The target was an anti-sigma factor antagonist from Thermodesulfobacteriota, with the sequence: MDITCTLSNNRALVGLSGRMDAVTAPAFEQHCESLITQGTTAVIADMSGLEYISSAGLRSILSSAKKLRTAGGNLSFCGMTGMVDEVFRVSGFFKMFRVFATKDEALAE

The starting binder was a nanobody (VHH), numbered here sequentially rather than by an antibody scheme: EVQLVESGGGLVQAGGSLRLFCAASGFTFEGAMVAWLRQAPGKRREWVALILDESTILYADSVKDRFTISRDNAKNTVSLQMNSLKPEDTAIYFCARLREYKGILWGQGTQVTVSS

The site was largely helical. It included a hydrophobic stretch around target Val87 and Val90, a helix bearing Leu58, Arg59 and Leu62, and loops bearing Arg19 and Tyr52. The nanobody met it with both CDR and framework residues. All structures and binding effects described here were predicted by a model, and none was measured experimentally.

Round 1 combined L50G and L52S in CDR2, where the leucines had rested on target Ser91 and Arg59, respectively. With these mutations, the binder was predicted to bind far less tightly. Neither small residue held a steady contact, and binder Leu58 lost target Leu62, suggesting that too much packing surface had been removed.

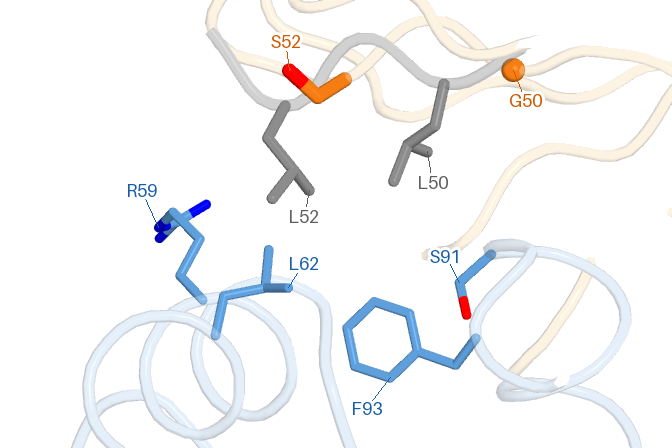
L50G and L52S near target Arg59, Leu62, Ser91 and Phe93, with old side chains in gray, new ones in orange and target residues in blue. Here and below, any dashes link polar atoms that lie close in one sampled model; the text counts only contacts that most of the models share.

Round 2 introduced I104R in CDR3, replacing an isoleucine that lay against target Glu86, Val87 and Val90. The modelled interaction was much weaker than that of the starting design. Arginine formed a salt bridge with Glu86, but the Val87 contact disappeared and binder Trp106 left Val90. The ion pair apparently could not replace hydrophobic packing.

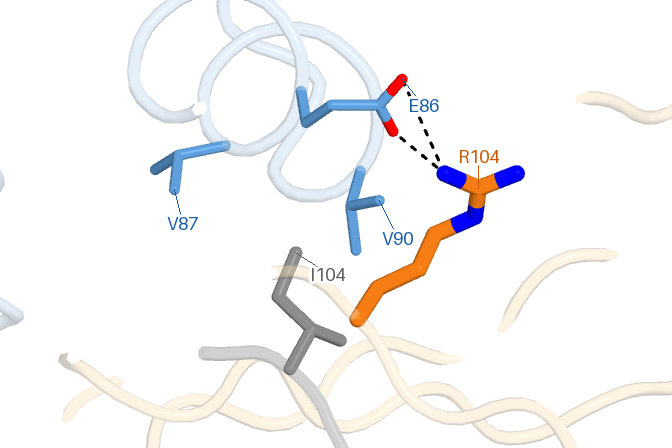
I104R beside target Glu86, Val87 and Val90.

Round 3 paired I104R with D53E, at a CDR2 aspartate that only grazed target Arg59. The predicted effect on binding was a large reduction. The complex could not be placed reliably, so no contacts could explain the result.

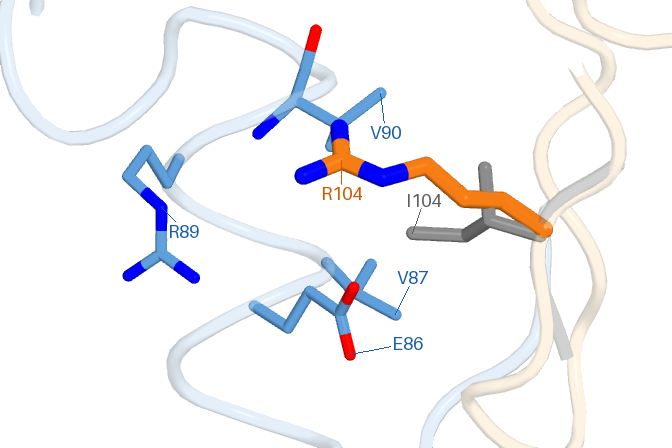
I104R, with the variant laid onto the earlier design's pose, near target Glu86, Val87, Arg89 and Val90.

Round 4 applied L52E and I104L to the residues facing target Arg59 and the valine patch, respectively. The model suggested that affinity was lower than before. Glu52 formed a salt bridge with Arg59 and Leu104 kept all of isoleucine's partners, although binder Leu58 lost target Leu62. These contacts did not reveal which mutation was responsible.

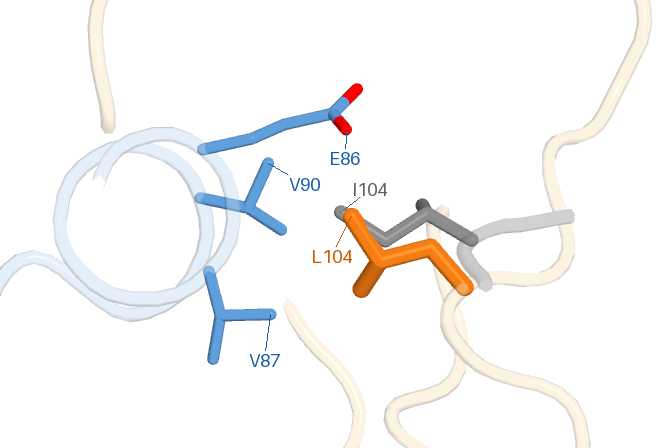
I104L beside target Glu86, Val87 and Val90.

Round 5 combined I104K with Y101R, at a CDR3 tyrosine that leaned on target Arg19. The pair was predicted to reduce affinity sharply. Lys104 paired with target Glu86 but lost Val87, as arginine had, while Arg101 merely brushed target Tyr52. A positive charge was probably also unwelcome near Arg19.

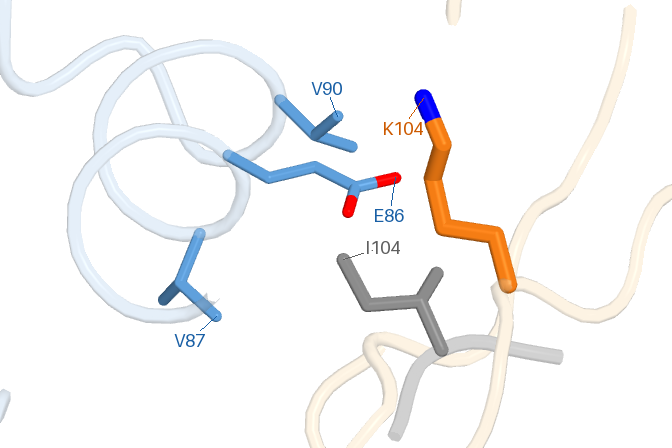
I104K beside target Glu86, Val87 and Val90.

Round 6 made L52F and L58E in CDR2, where the first leucine touched target Arg59 and the second target Leu62 and Met96. With both, the binder appeared in the model to bind more tightly, and it became the current lead. Phe52 spread across target Ser55, Leu58, Arg59 and Leu62, while Glu58 retained Met96. Binder Met33 also gained a backbone hydrogen bond to target Ser55. Broader coverage by the ring was a plausible cause, though neither mutation was tested alone.

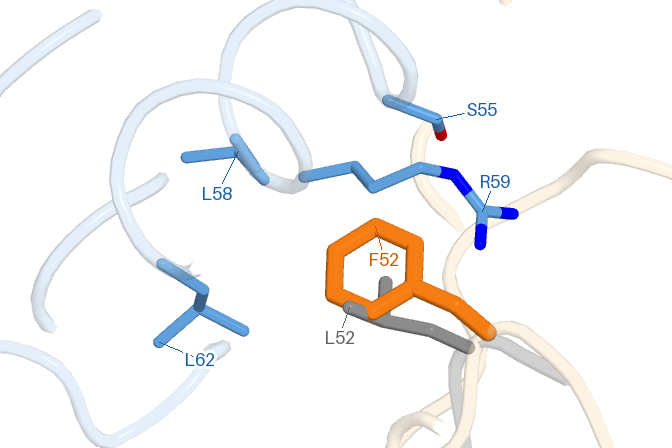
L52F with target Ser55, Leu58, Arg59 and Leu62.

Round 7 introduced E58P and E100G, replacing one glutamate on target Met96 and another, in CDR3, that scarcely reached target Tyr52. The computed interaction was much weaker than that of the current lead. Pro58 kept Met96 and Gly100 made only glancing contacts, while binder Met33 lost its hold on target Ser55 and Ser91. Proline restricts a backbone and glycine loosens it, so either may have disturbed its loop.

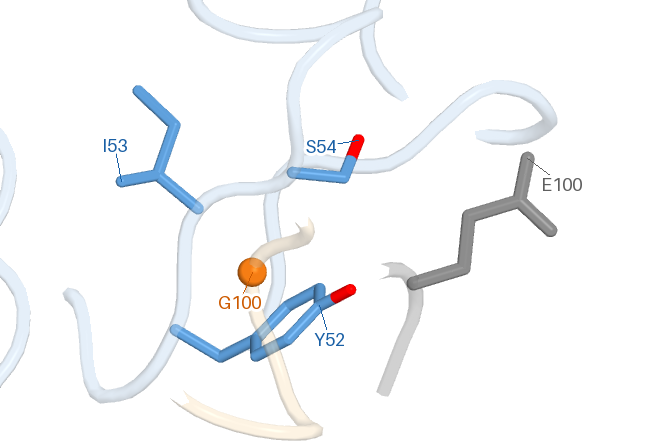
E100G, with the old binder laid onto the new pose, near target Tyr52, Ile53 and Ser54.

Round 8 joined E30S, at a CDR1 position without steady target contact, to Y101D, whose tyrosine lay on target Arg19 and Tyr52. The predicted effect was an improvement, and both mutations were carried forward. Asp101 formed a salt bridge with Arg19 and preserved a backbone hydrogen bond to Tyr52. Ser30 remained unengaged, making charge complementarity the likelier, though unisolated, explanation.

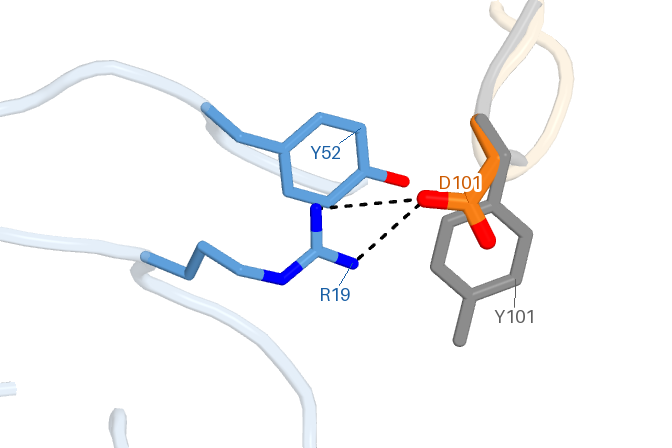
Y101D with target Arg19 and Tyr52.

Round 9 made A35I and E100W. Binder Ala35 had touched target Val90, and Glu100 now hydrogen-bonded to target Tyr52. The model suggested that these mutations lowered affinity. Ile35 additionally reached target Ser91, but binder Met33 and Leu50 both lost that residue, and Trp100 made only marginal contacts. Crowding around Ser91 or the missing hydrogen bond could have been responsible.

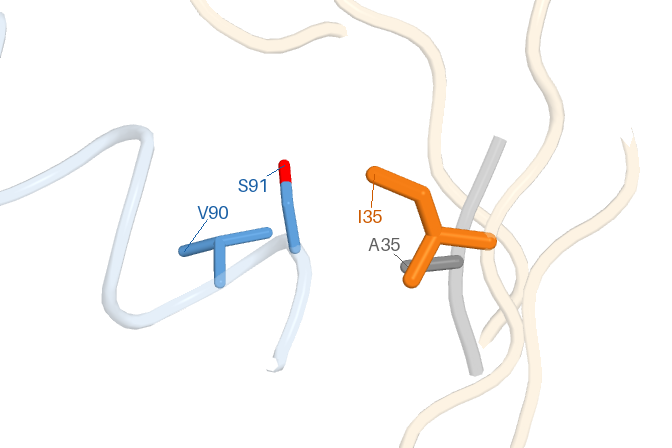
A35I beside target Val90 and Ser91.

Round 10 shortened two glutamates through E58D and E100D, at the contacts with target Met96 and Tyr52. Compared with the current lead, this was predicted to reduce affinity greatly. Asp58 still touched Met96 and Asp100 made a backbone hydrogen bond to Tyr52, but binder Asp101 lost its salt bridge to Arg19. Binder Arg44 also approached the like-charged target Arg89. These shifts apparently outweighed a new salt bridge between binder Asp61 and target Lys95.

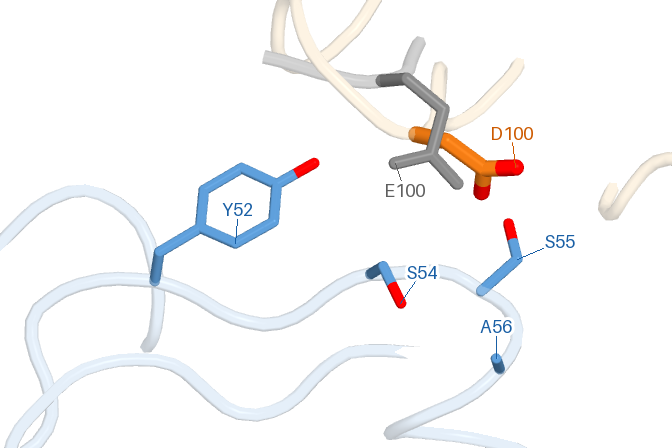
E100D near target Tyr52, Ser54, Ser55 and Ala56.

Round 11 combined F52Q and E58W, replacing the ring spread over the target's Arg59 helix and the glutamate on Met96. The binder was predicted to bind about as tightly as before, and the current lead was retained. Gln52 contacted only Arg59, adding a backbone hydrogen bond, while Trp58 covered target Leu62 and Met96. Packing gained at one position may have offset packing lost at the other.

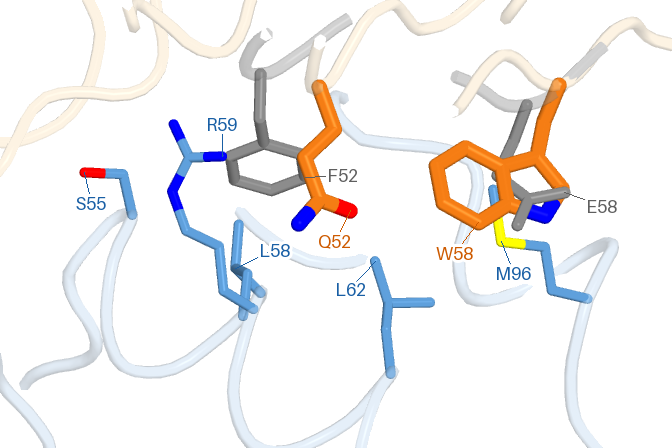
F52Q and E58W with target Ser55, Leu58, Arg59, Leu62 and Met96.

Round 12 tested I104T alone, at an isoleucine that in the current lead rested on target Val90. The modelled interaction was far weaker. Threonine kept Val90 and hydrogen-bonded to target Glu86, but binder Met33 lost target Ser55 and Ser91, and Leu98 lost Ser54. As with arginine, a polar bond seemed a poor exchange for isoleucine's hydrophobic surface.

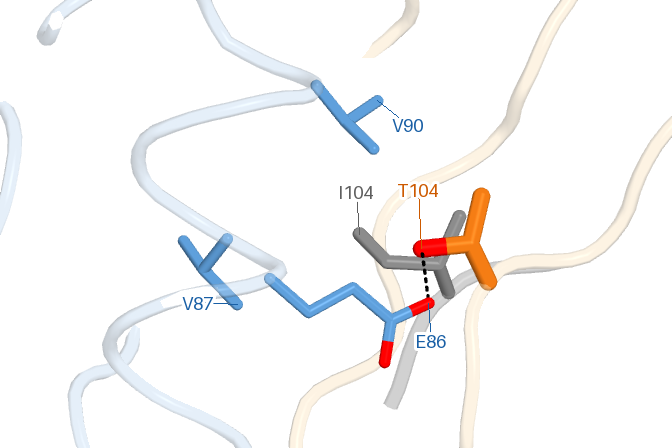
I104T beside target Glu86, Val87 and Val90.

Round 13 applied F52Y and I104V to the residues on the target's Arg59 helix and Val90. The computed effect on binding was a large reduction. Binder Tyr52 kept target Ser55 and Arg59 but lost Leu58 and Leu62, while Val104 touched Glu86 and Val90. The added hydroxyl may have displaced the ring, or valine may have filled its space less well.

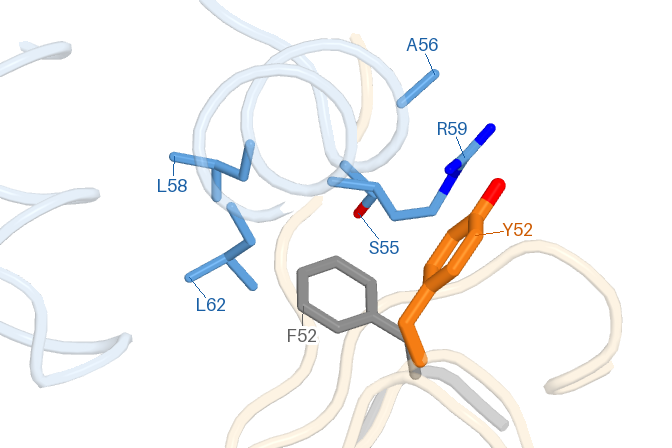
F52Y with target Ser55, Ala56, Leu58, Arg59 and Leu62.

Round 14 introduced T56M in CDR2, where threonine only skimmed target Leu62. The model suggested higher affinity than before, and this variant became the current lead. Met56 lay along target Arg59, Leu62, Ser63 and Lys66, although binder Phe52 gave up Leu62. Binder Ser55 gained a hydrogen bond to Arg59, and Glu58 a salt bridge to Lys66. The long, flexible side chain probably reached helical surface that threonine could not.

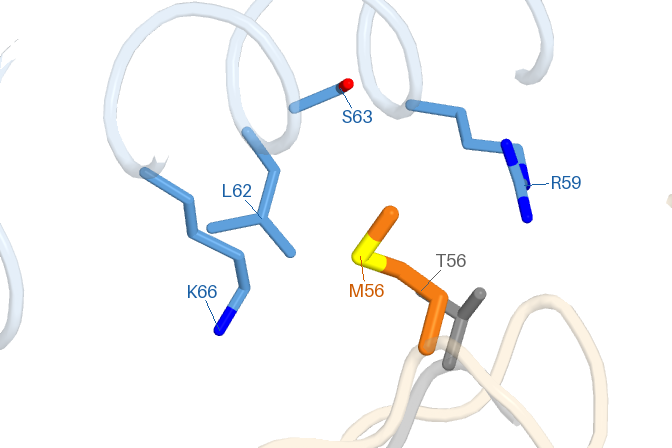
T56M with target Arg59, Leu62, Ser63 and Lys66.

Round 15 combined A32I, at a CDR1 alanine just touching target Ser55, with E58Q, at the glutamate engaging target Lys66 and Met96. The pair was predicted to reduce affinity markedly. Ile32 found no steady partner, and neutral Gln58 kept Met96 without the salt bridge. Binder Asp101 also lost its bridge to Arg19, so the cost may have extended beyond the deleted charge.

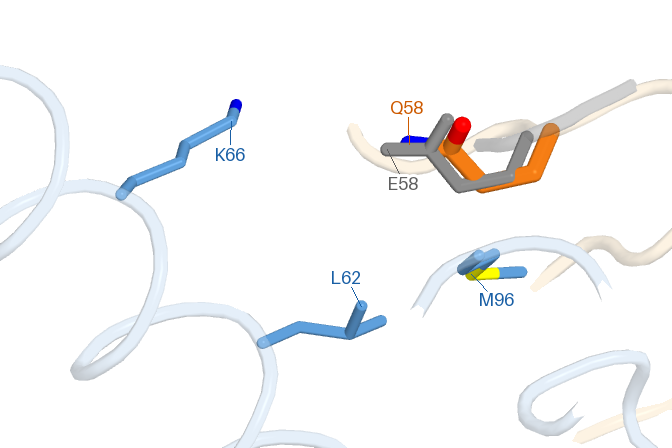
E58Q near target Leu62, Lys66 and Met96.

Round 16 made G31Q, at a CDR1 glycine on the fringe of target Ser55. In the model, the binder appeared to bind about as tightly, and the current lead stood. Glutamine remained just as peripheral, which probably explained the tolerance.

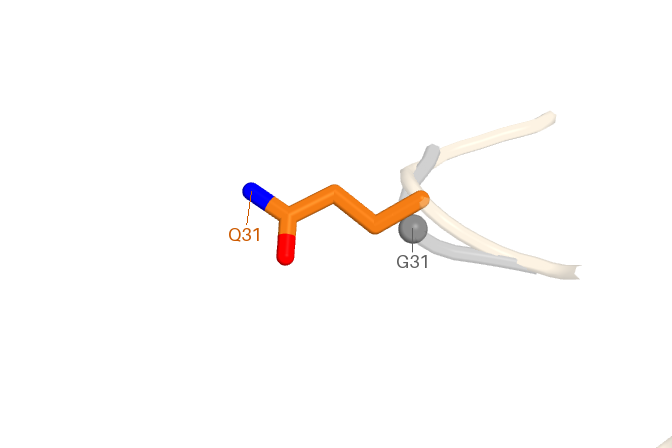
G31Q, with no target residue close enough to be drawn.

Round 17 paired M33L with E58F. Binder Met33 had touched target Ser91 and made a backbone hydrogen bond to Ser55, while Glu58 engaged Lys66 and Met96. The predicted interaction was much weaker than that of the current lead. Leu33 lay on target Ser55 and Leu58, and Phe58 on Leu62 and Met96. This packing apparently failed to compensate for the loss of that hydrogen bond and of the salt bridges to Lys66 and Arg19.

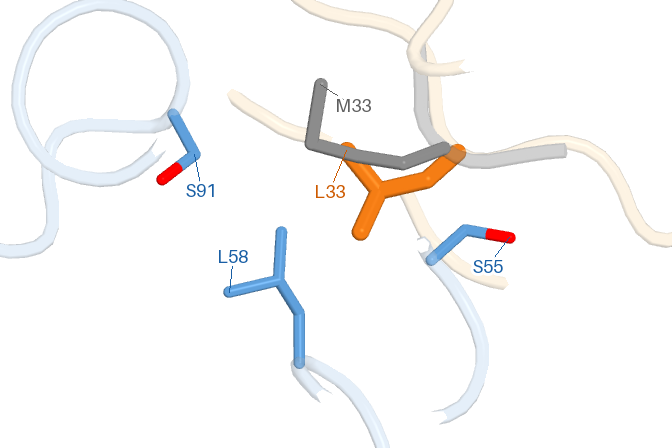
M33L with target Ser55, Leu58 and Ser91.

The best design overall emerged from round 14. It carried E30S, L52F, T56M, L58E and Y101D, had a confidently modelled interface, and was predicted to bind far better than the starting nanobody. Its sequence was: EVQLVESGGGLVQAGGSLRLFCAASGFTFSGAMVAWLRQAPGKRREWVALIFDESMIEYADSVKDRFTISRDNAKNTVSLQMNSLKPEDTAIYFCARLREDKGILWGQGTQVTVSS

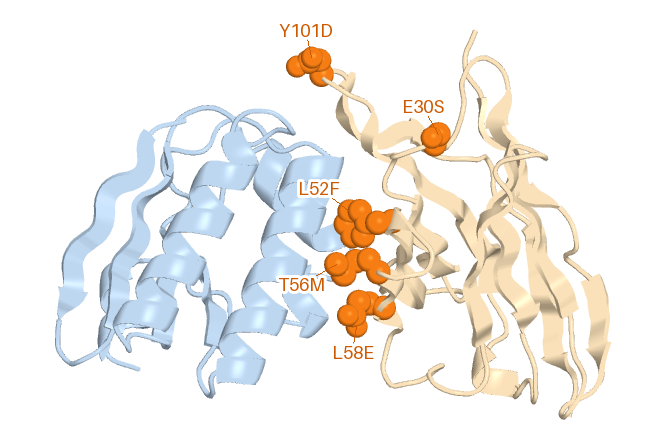
The final complex, with the target in pale blue, the binder in pale orange and side chains that differ from the start as orange spheres.

Overall, the predictions favored a hydrophobic core flanked by acidic residues facing the target's basic ones. Binder Ala35, Leu37, Ile104 and Trp106 surrounded target Val90, while Met33, Trp47 and Leu50 covered Ser91 and Leu98 met Val87. Along the Arg59 helix, the preferred arrangement was phenylalanine at binder position 52 and a long nonpolar methionine at 56. Binder Asp53, Glu58 and Asp101 paired with target Arg59, Lys66 and Arg19, respectively. Of the retained mutations, only T56M was tested alone.

The predictions argued most clearly against charged or polar residues at binder position 104, even when they bonded to target Glu86, and no variant lacking isoleucine there matched its parent. They also disfavored variants that shrank positions 50 and 52 together, placed a positive charge at 101, enlarged 35 alongside 100, or broke the salt bridge to Arg19. New contacts were generally favored only when the existing packing and charge pairs largely survived.